Nanobody substitutions against a lipase domain-containing protein

The target was a lipase domain-containing protein from Papilionoidea.

Target sequence: MIFGDAYFYLYTRNNMDKPEIIRIPGNNLPLESYNFNKSNDIIVVTHGWLSSGNVNWLRNMKYSLLREYDLNVIIVDWSELSKNIIYPFAAFSTRYVGKRIAKLLNSIKKTFIISGRNIHLIGHSLGAHIMGYAGMFSENKISRITGLDPARPLFEIPEISADYRLDKSDADFVDILHTCGGVLGYMASYGHADFFPNNGRPMQPGCNGVRQVAGKKN

Starting nanobody, numbered sequentially like the target: EVQLVESGGGLVQAGGSLRLSCAASGFTLSEFRNTWYRQAPGKEREWVAAILIKGNLFYADSVKGRFTISRDNSKNTVYLQMNSLKPEDTAVYYCNVHKQTPDGDETDYWGQGTQVTVSS

Backbone model:
């Protein structure tokens, strides 16, 4: 039961301040874009539960990436689904959103012939598992997935098979940044490289909302 | 005010050639994706060739190497050169233009179609 959709916003150096809305074309038509540059690598990034594509960390990451590198940055906004205060519904929507991302990436590859371009998927919380699904459903190998504090409820406890969570088989390289581990963040190591700044405790920027759910201090 | 008029269809023997034309009025073809579709009786409409807004050319696998899409901007006309025709190519062929702005607004126009019949 899906009440909402995922939306794709393309940013490049040509349109850093104003997104280009891109849609998966119907009927297997080639994908149209004014700003997409087939010579550049692709970064796809998304948010977690009760969040949106407009949050400051996504905006700051986009600007930092585009300032440093000439890239195609796609922000995935699934806030219509992620805003559900009933966490299991949002958690189960991650598969749907992952499929949508994979379908977009397949369409980009067919249209622009991007062999040799790197595709890097980045997701926070539930968005990390979205990117696991996107990697799993993509017709092409994803170069890298970075999971930022992958969500724990319904993905680690209870323990589920790797087919229903982010794992190292989802891309050529999977790295996990555990900054809020032990609260709502994923505690088990399952990437090619796992990083536990501050031992995964919620003392990093972006953990404050998690603190409120687990009691005092994110 | 906006029109797309296809012409050039007809009956042809297998292995033969036809050239379809789609003349546009009321707008500039080069500002749009230009797509030839076809629909055989009892089947869903399918695209066969496209010129994207940026000018890239695309072909469906079933026609690649046999069909060529082109555009003459001075005549505001898009063409489909169909060579080595097969009975499977029998269909009504439609000219379509499509544009989606960066803000997400969509424009979509269709011609009335022209019949292509390939006899064995």
């Amino acid at each position: 039961m899906i009440f909402g959709d995922a939306y794709f916003y393309l940013y490049t150096r040509n349109n850093m301040d104003k997104p280009e809305i891109i849609r998966i074309p119907g009927n297997n038509l080639p994908l149209e874009s004014y700003n997409f540059n087939k010579s550049n690598d692709i970064i796809v990034v998304t948010h977690g539960w009760l969040s949106s594509g407009n949050v400051n960390w996504l905006r700051n990451m986009k600007y930092s990436l585009l300032r440093e590198y000439d890239l195609n940055v796609i922000i995935v906004d699934w806030s219509e689904l992620s805003k559900n205060i009933i966490y299991p519904f949002a958690a189960f929507s991650t598969r749907y959103v992952g499929k949508r991302i994979a379908k977009l990436l397949n369409s980009i590859k067919k249209t622009f012939i991007i062999s040799g371009r790197n595709i890097h998927l980045i997701g926070h919380s539930l968005g990390a598992h979205i990117m696991g699904y996107a990697g799993m459903f993509s017709e092409n190998k994803i170069s890298r997935i970075t999971g930022l504090d992958p969500a724990r409820p319904l993905f680690e406890i209870p323990e589920i098979s790797a087919d229903y969570r982010l794992d190292k088989s989802d891309a050529d390289f999977v790295d996990i940044l555990h900054t809020c581990g032990g609260v709502l963040g994923y505690m088990a190591s399952y990437g090619h490289a796992d990083f536990f700044p501050n031992n995964g405790r919620p003392m990093q920027p972006g953990c404050n909302g998690v603190r409120q759910v687990a009691g005092k201090k994110n | 005010e906006v029109q797309l008029v296809e012409s050039g269809g007809g009956l042809v023997q297998a292995g033969g050639s036809l050239r379809l034309s789609c003349a546009a009025s009321g707008f500039t073809l080069s500002e749009f994706r230009n797509t030839w579709y076809r629909q055989a009786p009892g089947k869903e409409r399918e695209w066969v060739a496209a010129i994207l807004i940026k000018g890239n050319l695309f072909y469906a696998d079933s026609v690649k190497g046999r069909f060529t899409i082109s555009r003459d901007n001075s005549k505001n006309t898009v063409y489909l050169q169909m060579n080595s025709l097969k009975p499977e190519d029998t269909a009504v062929y439609y000219c379509n233009v499509h544009k989606q702005t960066p803000d997400g607004d969509e424009t979509d126009y269709w011609g009335q179609g022209t019949q292509v019949t390939v006899s064995s």

None of these binders was made or assayed, so every structure and outcome here is a computed prediction.

Round 1. F58→T and G104→L together hurt predicted binding badly. In the binder's CDR2, F58 had rested against target P30 and T111, while the backbone of G104, in CDR3, had hydrogen-bonded to target R23. The variant could not be placed reliably, and either substitution could have been responsible.

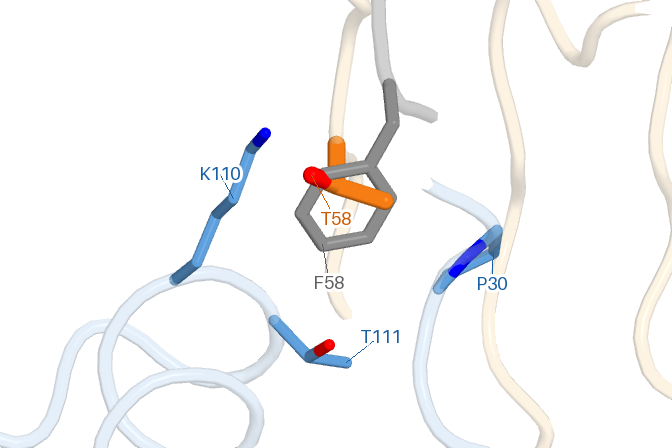
F58→T near target P30, K110 and T111, with the old side chain gray, the new one orange and target residues blue. In every panel, a dashed line is a polar contact in that particular model; the text goes by what most predictions agree on, which may be fewer bonds.

Round 2. If tested, L52→I should come out about level with the running best. Both side chains lay against target P30 and E32, suggesting that this CDR2 site accepted either branching pattern. L52 stayed.

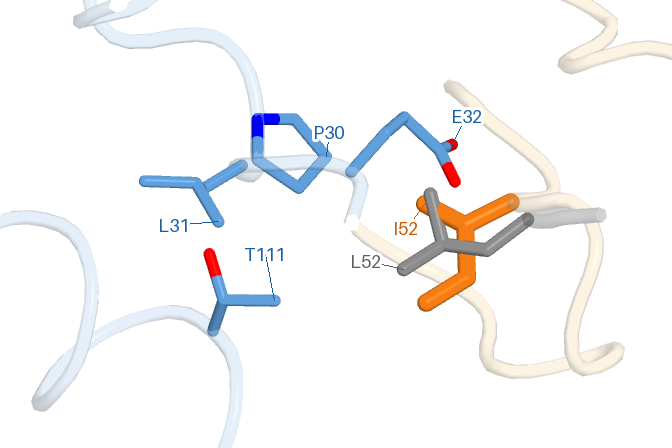
L52→I beside target P30, L31, E32 and T111.

Round 3. In the Q100→E variant, predicted binding was far weaker than in the running best. This CDR3 glutamine had leaned on target R23 and hydrogen-bonded with target Y34 and the backbone of I21. Glutamate gave no dependable model despite the nearby arginine, perhaps because a charge was costly to bury there.

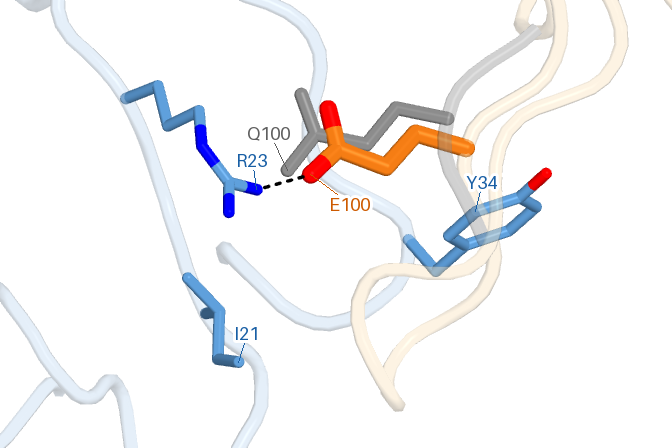
Q100→E with target I21, R23 and Y34.

Round 4. G104→Y sharply reduced predicted binding. Glycine's backbone had bonded to target R23, but with tyrosine the binding mode was uncertain. The loop may have needed glycine's small size or its freedom to adopt unusual backbone angles.

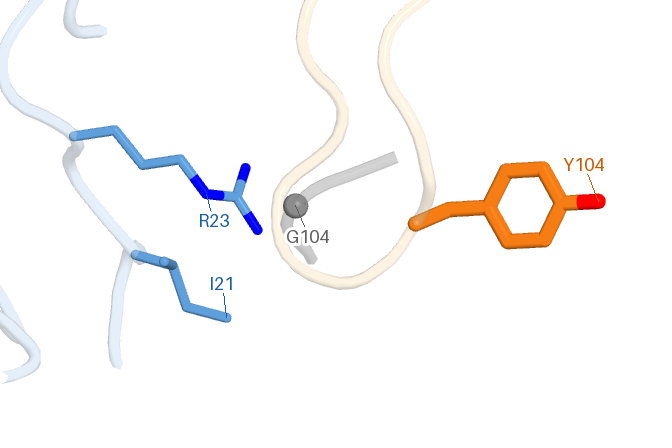
G104→Y near target I21 and R23, overlaid on the earlier design's pose.

Round 5. T35→V with Q100→M was expected to come out ahead of the running best. In CDR1, threonine had only grazed target L29, whereas valine, similar in shape but nonpolar, packed against it. M100 kept the contact with target R23 and its own backbone hydrogen bond to target Y34. The bonds from binder position 100 to target I21 and from binder G104 to target R23 disappeared. Better nonpolar packing plausibly outweighed those losses, though neither substitution was isolated. Both were carried forward.

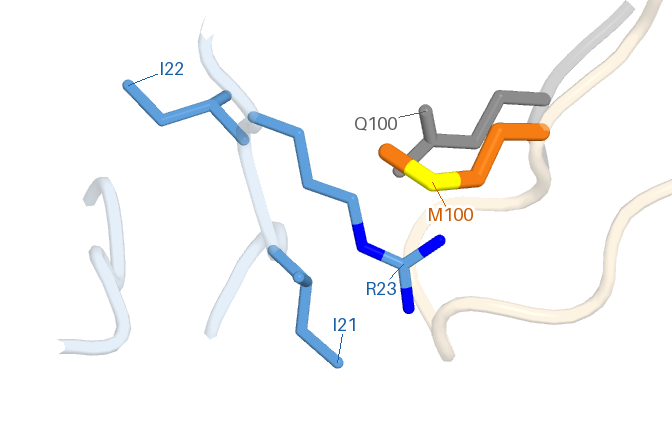
Q100→M with target I21, I22 and R23.

Round 6. With G104→D, the modelled hold on the target was much weaker than in the running best. Glycine had by then only brushed target I21 and R23. Aspartate might have paired with the arginine, yet no credible complex emerged, again suggesting a need for glycine itself.

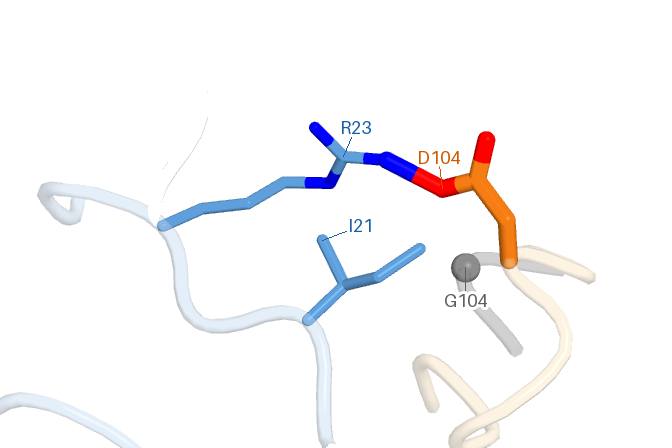
G104→D beside target I21 and R23.

Round 7. I53→Y plus K99→Y did considerable harm to predicted binding. I53, in CDR2, had sat against target E32 and Y34, with its backbone bonded to E32. K99, in CDR3, had scarcely reached target Y34. The added rings may have crowded this area, but the variant's placement was too uncertain to tell.

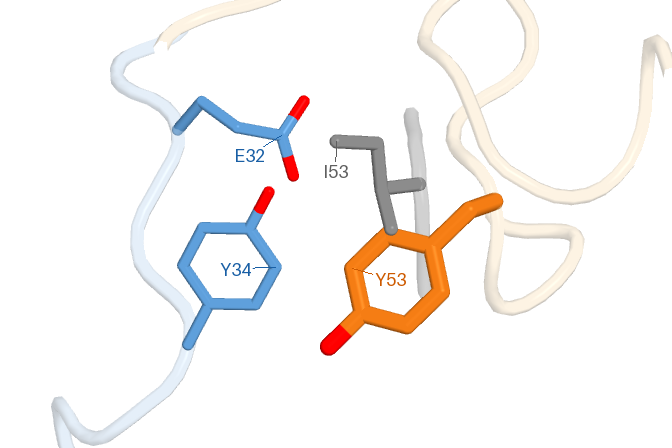
I53→Y near target E32 and Y34, superimposed on the earlier design's pose.

Round 8. R33→L with K54→E was predicted to fall far behind the running best. R33, in CDR1, had lightly touched target L29 and E32. K54, in CDR2, had lain along target Y34 and hydrogen-bonded to its backbone. No reliable arrangement was found. Losing positive charge near the acidic target E32 was one possible cause.

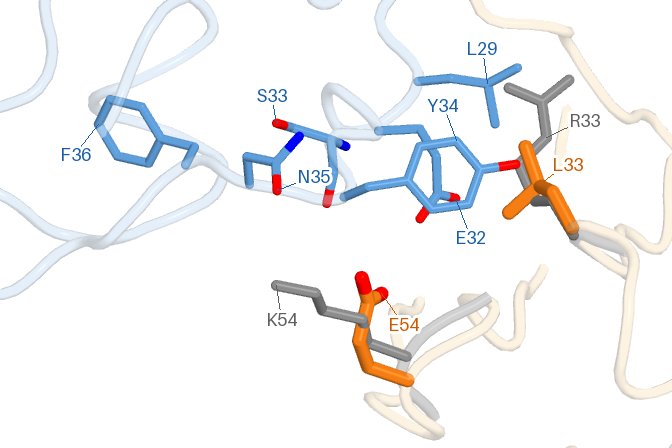
K54→E and R33→L with target L29, E32, S33, Y34, N35 and F36, overlaid on the earlier design's pose.

Round 9. In the variant combining R33→S, M100→I and D103→F, computed binding was far weaker than in the running best. Binder R33 had made only slight contact, but M100 had packed against target R23, and D103, in CDR3, had formed a salt bridge with target K18. Phenylalanine could not supply that charge, although without a trustworthy model the loss could not be assigned to any one change.

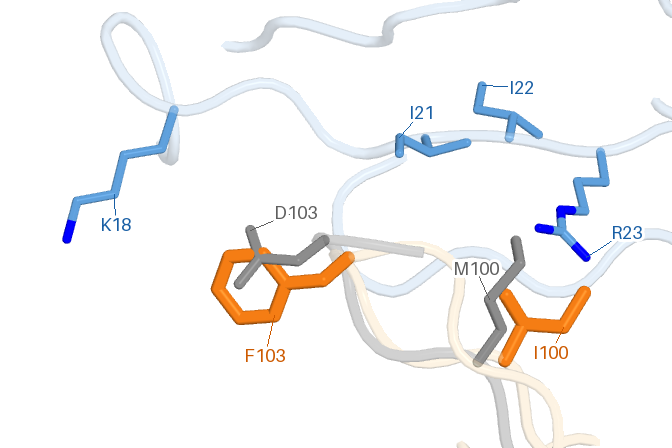
M100→I and D103→F with target K18, I21, I22 and R23.

Round 10. G104→W hurt predicted binding severely. Replacing a glycine that just skimmed target I21 and R23 with the largest side chain left the complex poorly defined. As with tyrosine and aspartate, the loop probably could not accommodate it.

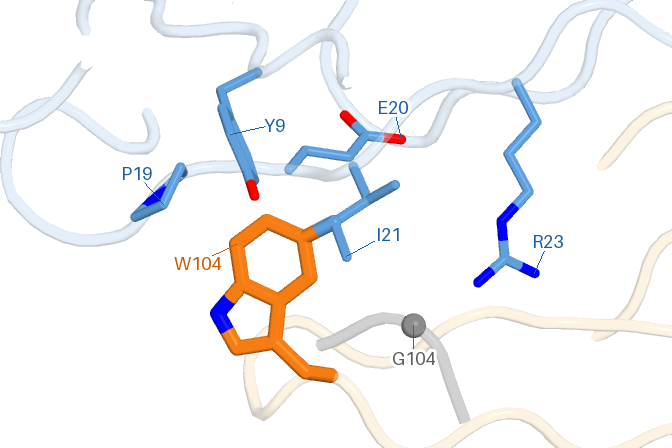
G104→W near target Y9, P19, E20, I21 and R23.

Round 11. Put to the test, D103→E should finish ahead of the running best. Glutamate preserved the salt bridge to target K18 and also packed against that lysine, while binder M100 gained contact with target I21. The extra methylene probably gave a closer fit without sacrificing the charge. E103 was kept.

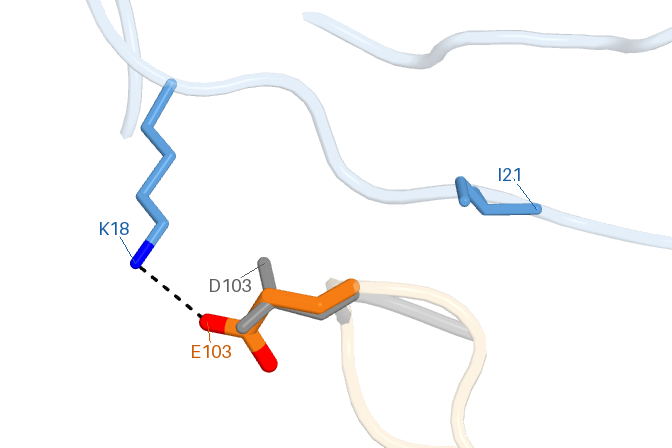
D103→E with target K18 and I21.

Round 12. With F58→I and T101→K, the predicted association was much weaker than in the running best. Binder F58 had covered target P30 and T111, while T101, in CDR3, had hardly met target Y34. The new binding mode was unresolved. Aromatic rings stack well on proline, so losing F58 may have mattered, but the lysine could also have contributed.

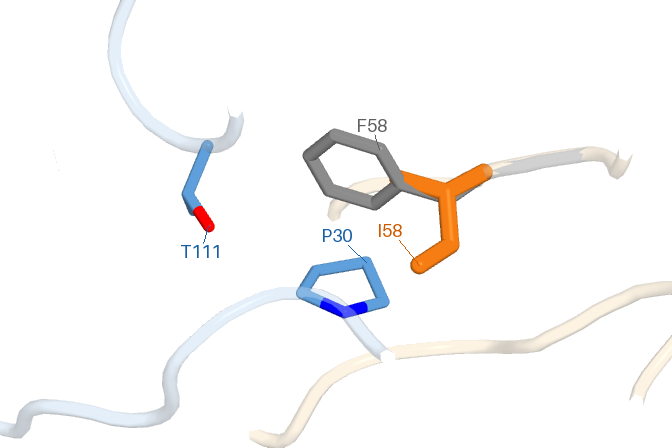
F58→I near target P30 and T111, laid over the earlier design's pose.

Round 13. K99→R, P102→M and D108→E, all in CDR3, together helped predicted binding. M102 retained proline's contacts with target E20 and Y34 and the backbone-to-backbone hydrogen bond with target I21, and it additionally reached target N15 and K18. R99, like the lysine, only grazed target Y34, and position 108 had no lasting contact before or after. Binder M100 lost its packing against target I21. Methionine's longer reach was the likeliest source of the gain, though it was not tried alone. All three were carried forward.

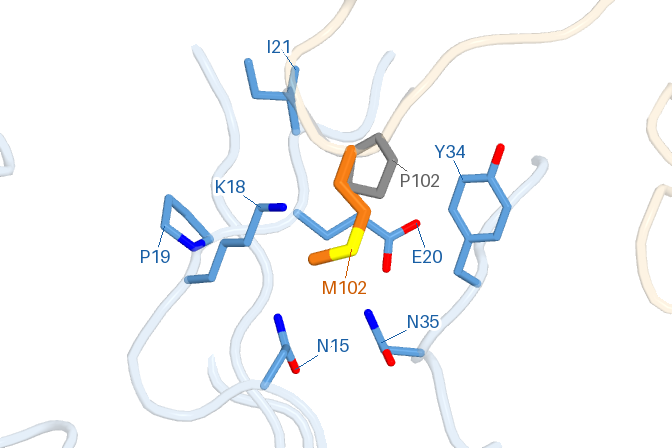
P102→M among target N15, K18, P19, E20, I21, Y34 and N35.

Round 14. R33→L, F58→L and T101→S were expected to leave the binder well behind the running best, by a large margin. Binder R33 and T101 had been marginal contacts, whereas F58 had packed against target P30 and T111. The variant had no convincing placement. This fitted a preference for the ring at 58 without establishing it.

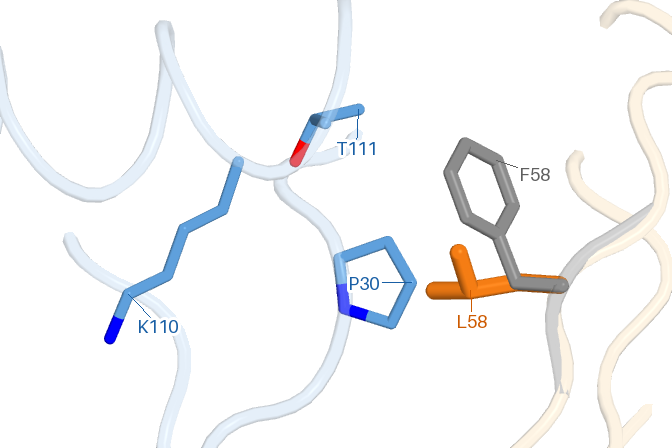
F58→L near target P30, K110 and T111, overlaid on the earlier design's pose.

Round 15. In the L52→I, F58→M and G104→V variant, modelled binding was far weaker than in the running best, with no dependable structure. Binder L52 and F58 had flanked target P30, and G104 had regained its backbone bond to target R23. Since L52→I alone had been neutral, suspicion fell on the other two substitutions.

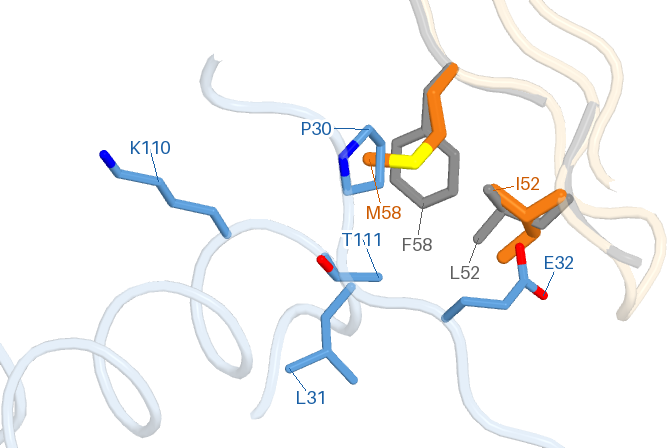
F58→M and L52→I with target P30, L31, E32, K110 and T111, superimposed on the earlier design's pose.

Round 16. V35→T, M100→T and M102→P greatly reduced predicted binding. Binder T35 slipped back to a glancing contact with target L29. T100 kept its backbone bond to target Y34 but lost the packing against R23, and P102 no longer reached target N15 or K18. Binder framework residue W47 also lost a hydrogen bond to the backbone of target N28. The shorter or more polar side chains probably weakened packing across the interface.

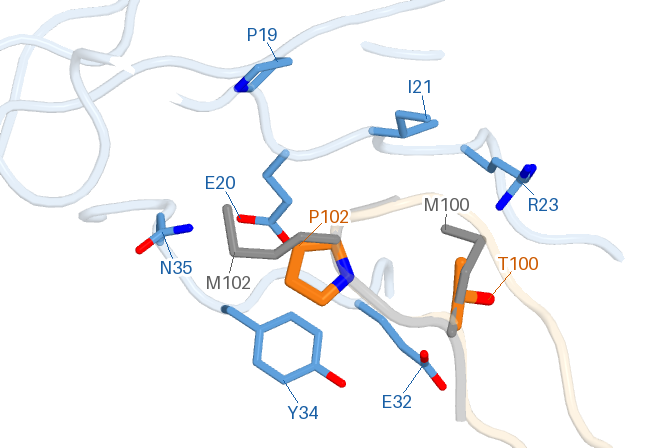
M102→P and M100→T with target P19, E20, I21, R23, E32, Y34 and N35.

Round 17. If tested, K54→M with G104→E should come out far behind the running best. Methionine lacked the amine with which binder K54 could bond to the backbone of target Y34, and glutamate replaced the glycine bonded to target R23. The complex could not be modelled with confidence, and either change might have sufficed.

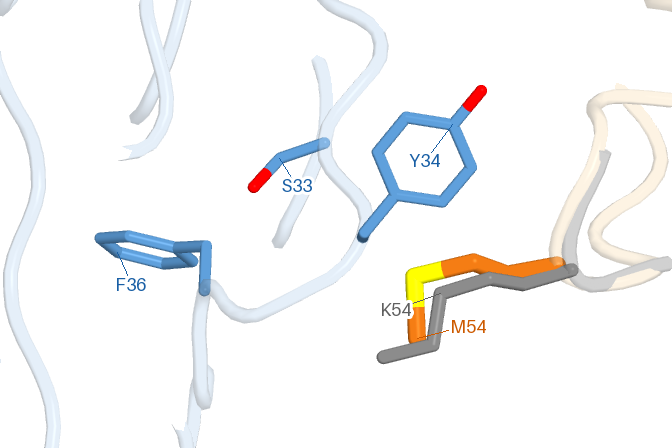
K54→M near target S33, Y34 and F36, laid over the earlier design's pose.

The best design overall came from round 13 and carried T35→V, K99→R, Q100→M, P102→M, D103→E and D108→E. It was predicted to bind far better than the starting nanobody, with moderate confidence in the modelled interface.

Final sequence: EVQLVESGGGLVQAGGSLRLSCAASGFTLSEFRNVWYRQAPGKEREWVAAILIKGNLFYADSVKGRFTISRDNSKNTVYLQMNSLKPEDTAVYYCNVHRMTMEGDETEYWGQGTQVTVSS

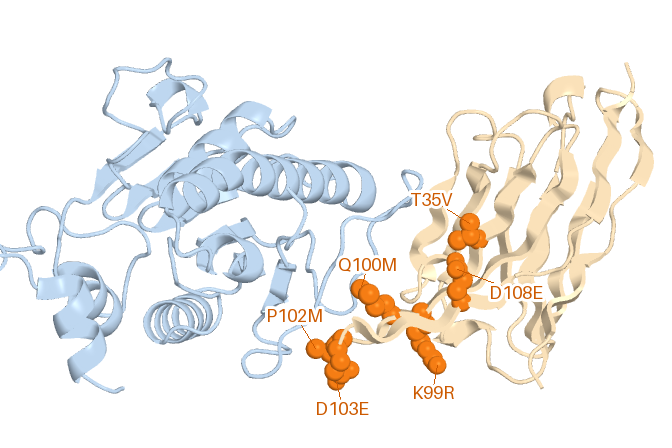
The final complex, with the target pale blue, the binder pale orange and side chains differing from the start as orange spheres.

Against this mostly loop-built site, the predictions favored a CDR3 combining flexible nonpolar side chains with acidic ones. Binder M100 lay against target R23, and M102 spanned target N15, K18, E20 and Y34, while their backbones bonded to target Y34 and I21, respectively. Binder E103 paired with target K18, outperforming aspartate, and E106 paired with target R23.

Around target L29 and P30, the favored binder offered nonpolar surfaces: valine at 35, leucine or isoleucine at 52, and phenylalanine at 58, which also met target T111. Binder W47 covered target N27 to P30, though it was never varied. Binder I53 and K54 added packing and hydrogen bonds around target E32 and Y34.

The predictions argued most clearly against replacing binder G104 or putting glutamate at 100. They also favored leaving R33, I53, K54, F58 and T101 alone, with less certainty, because those positions were only ever changed alongside others.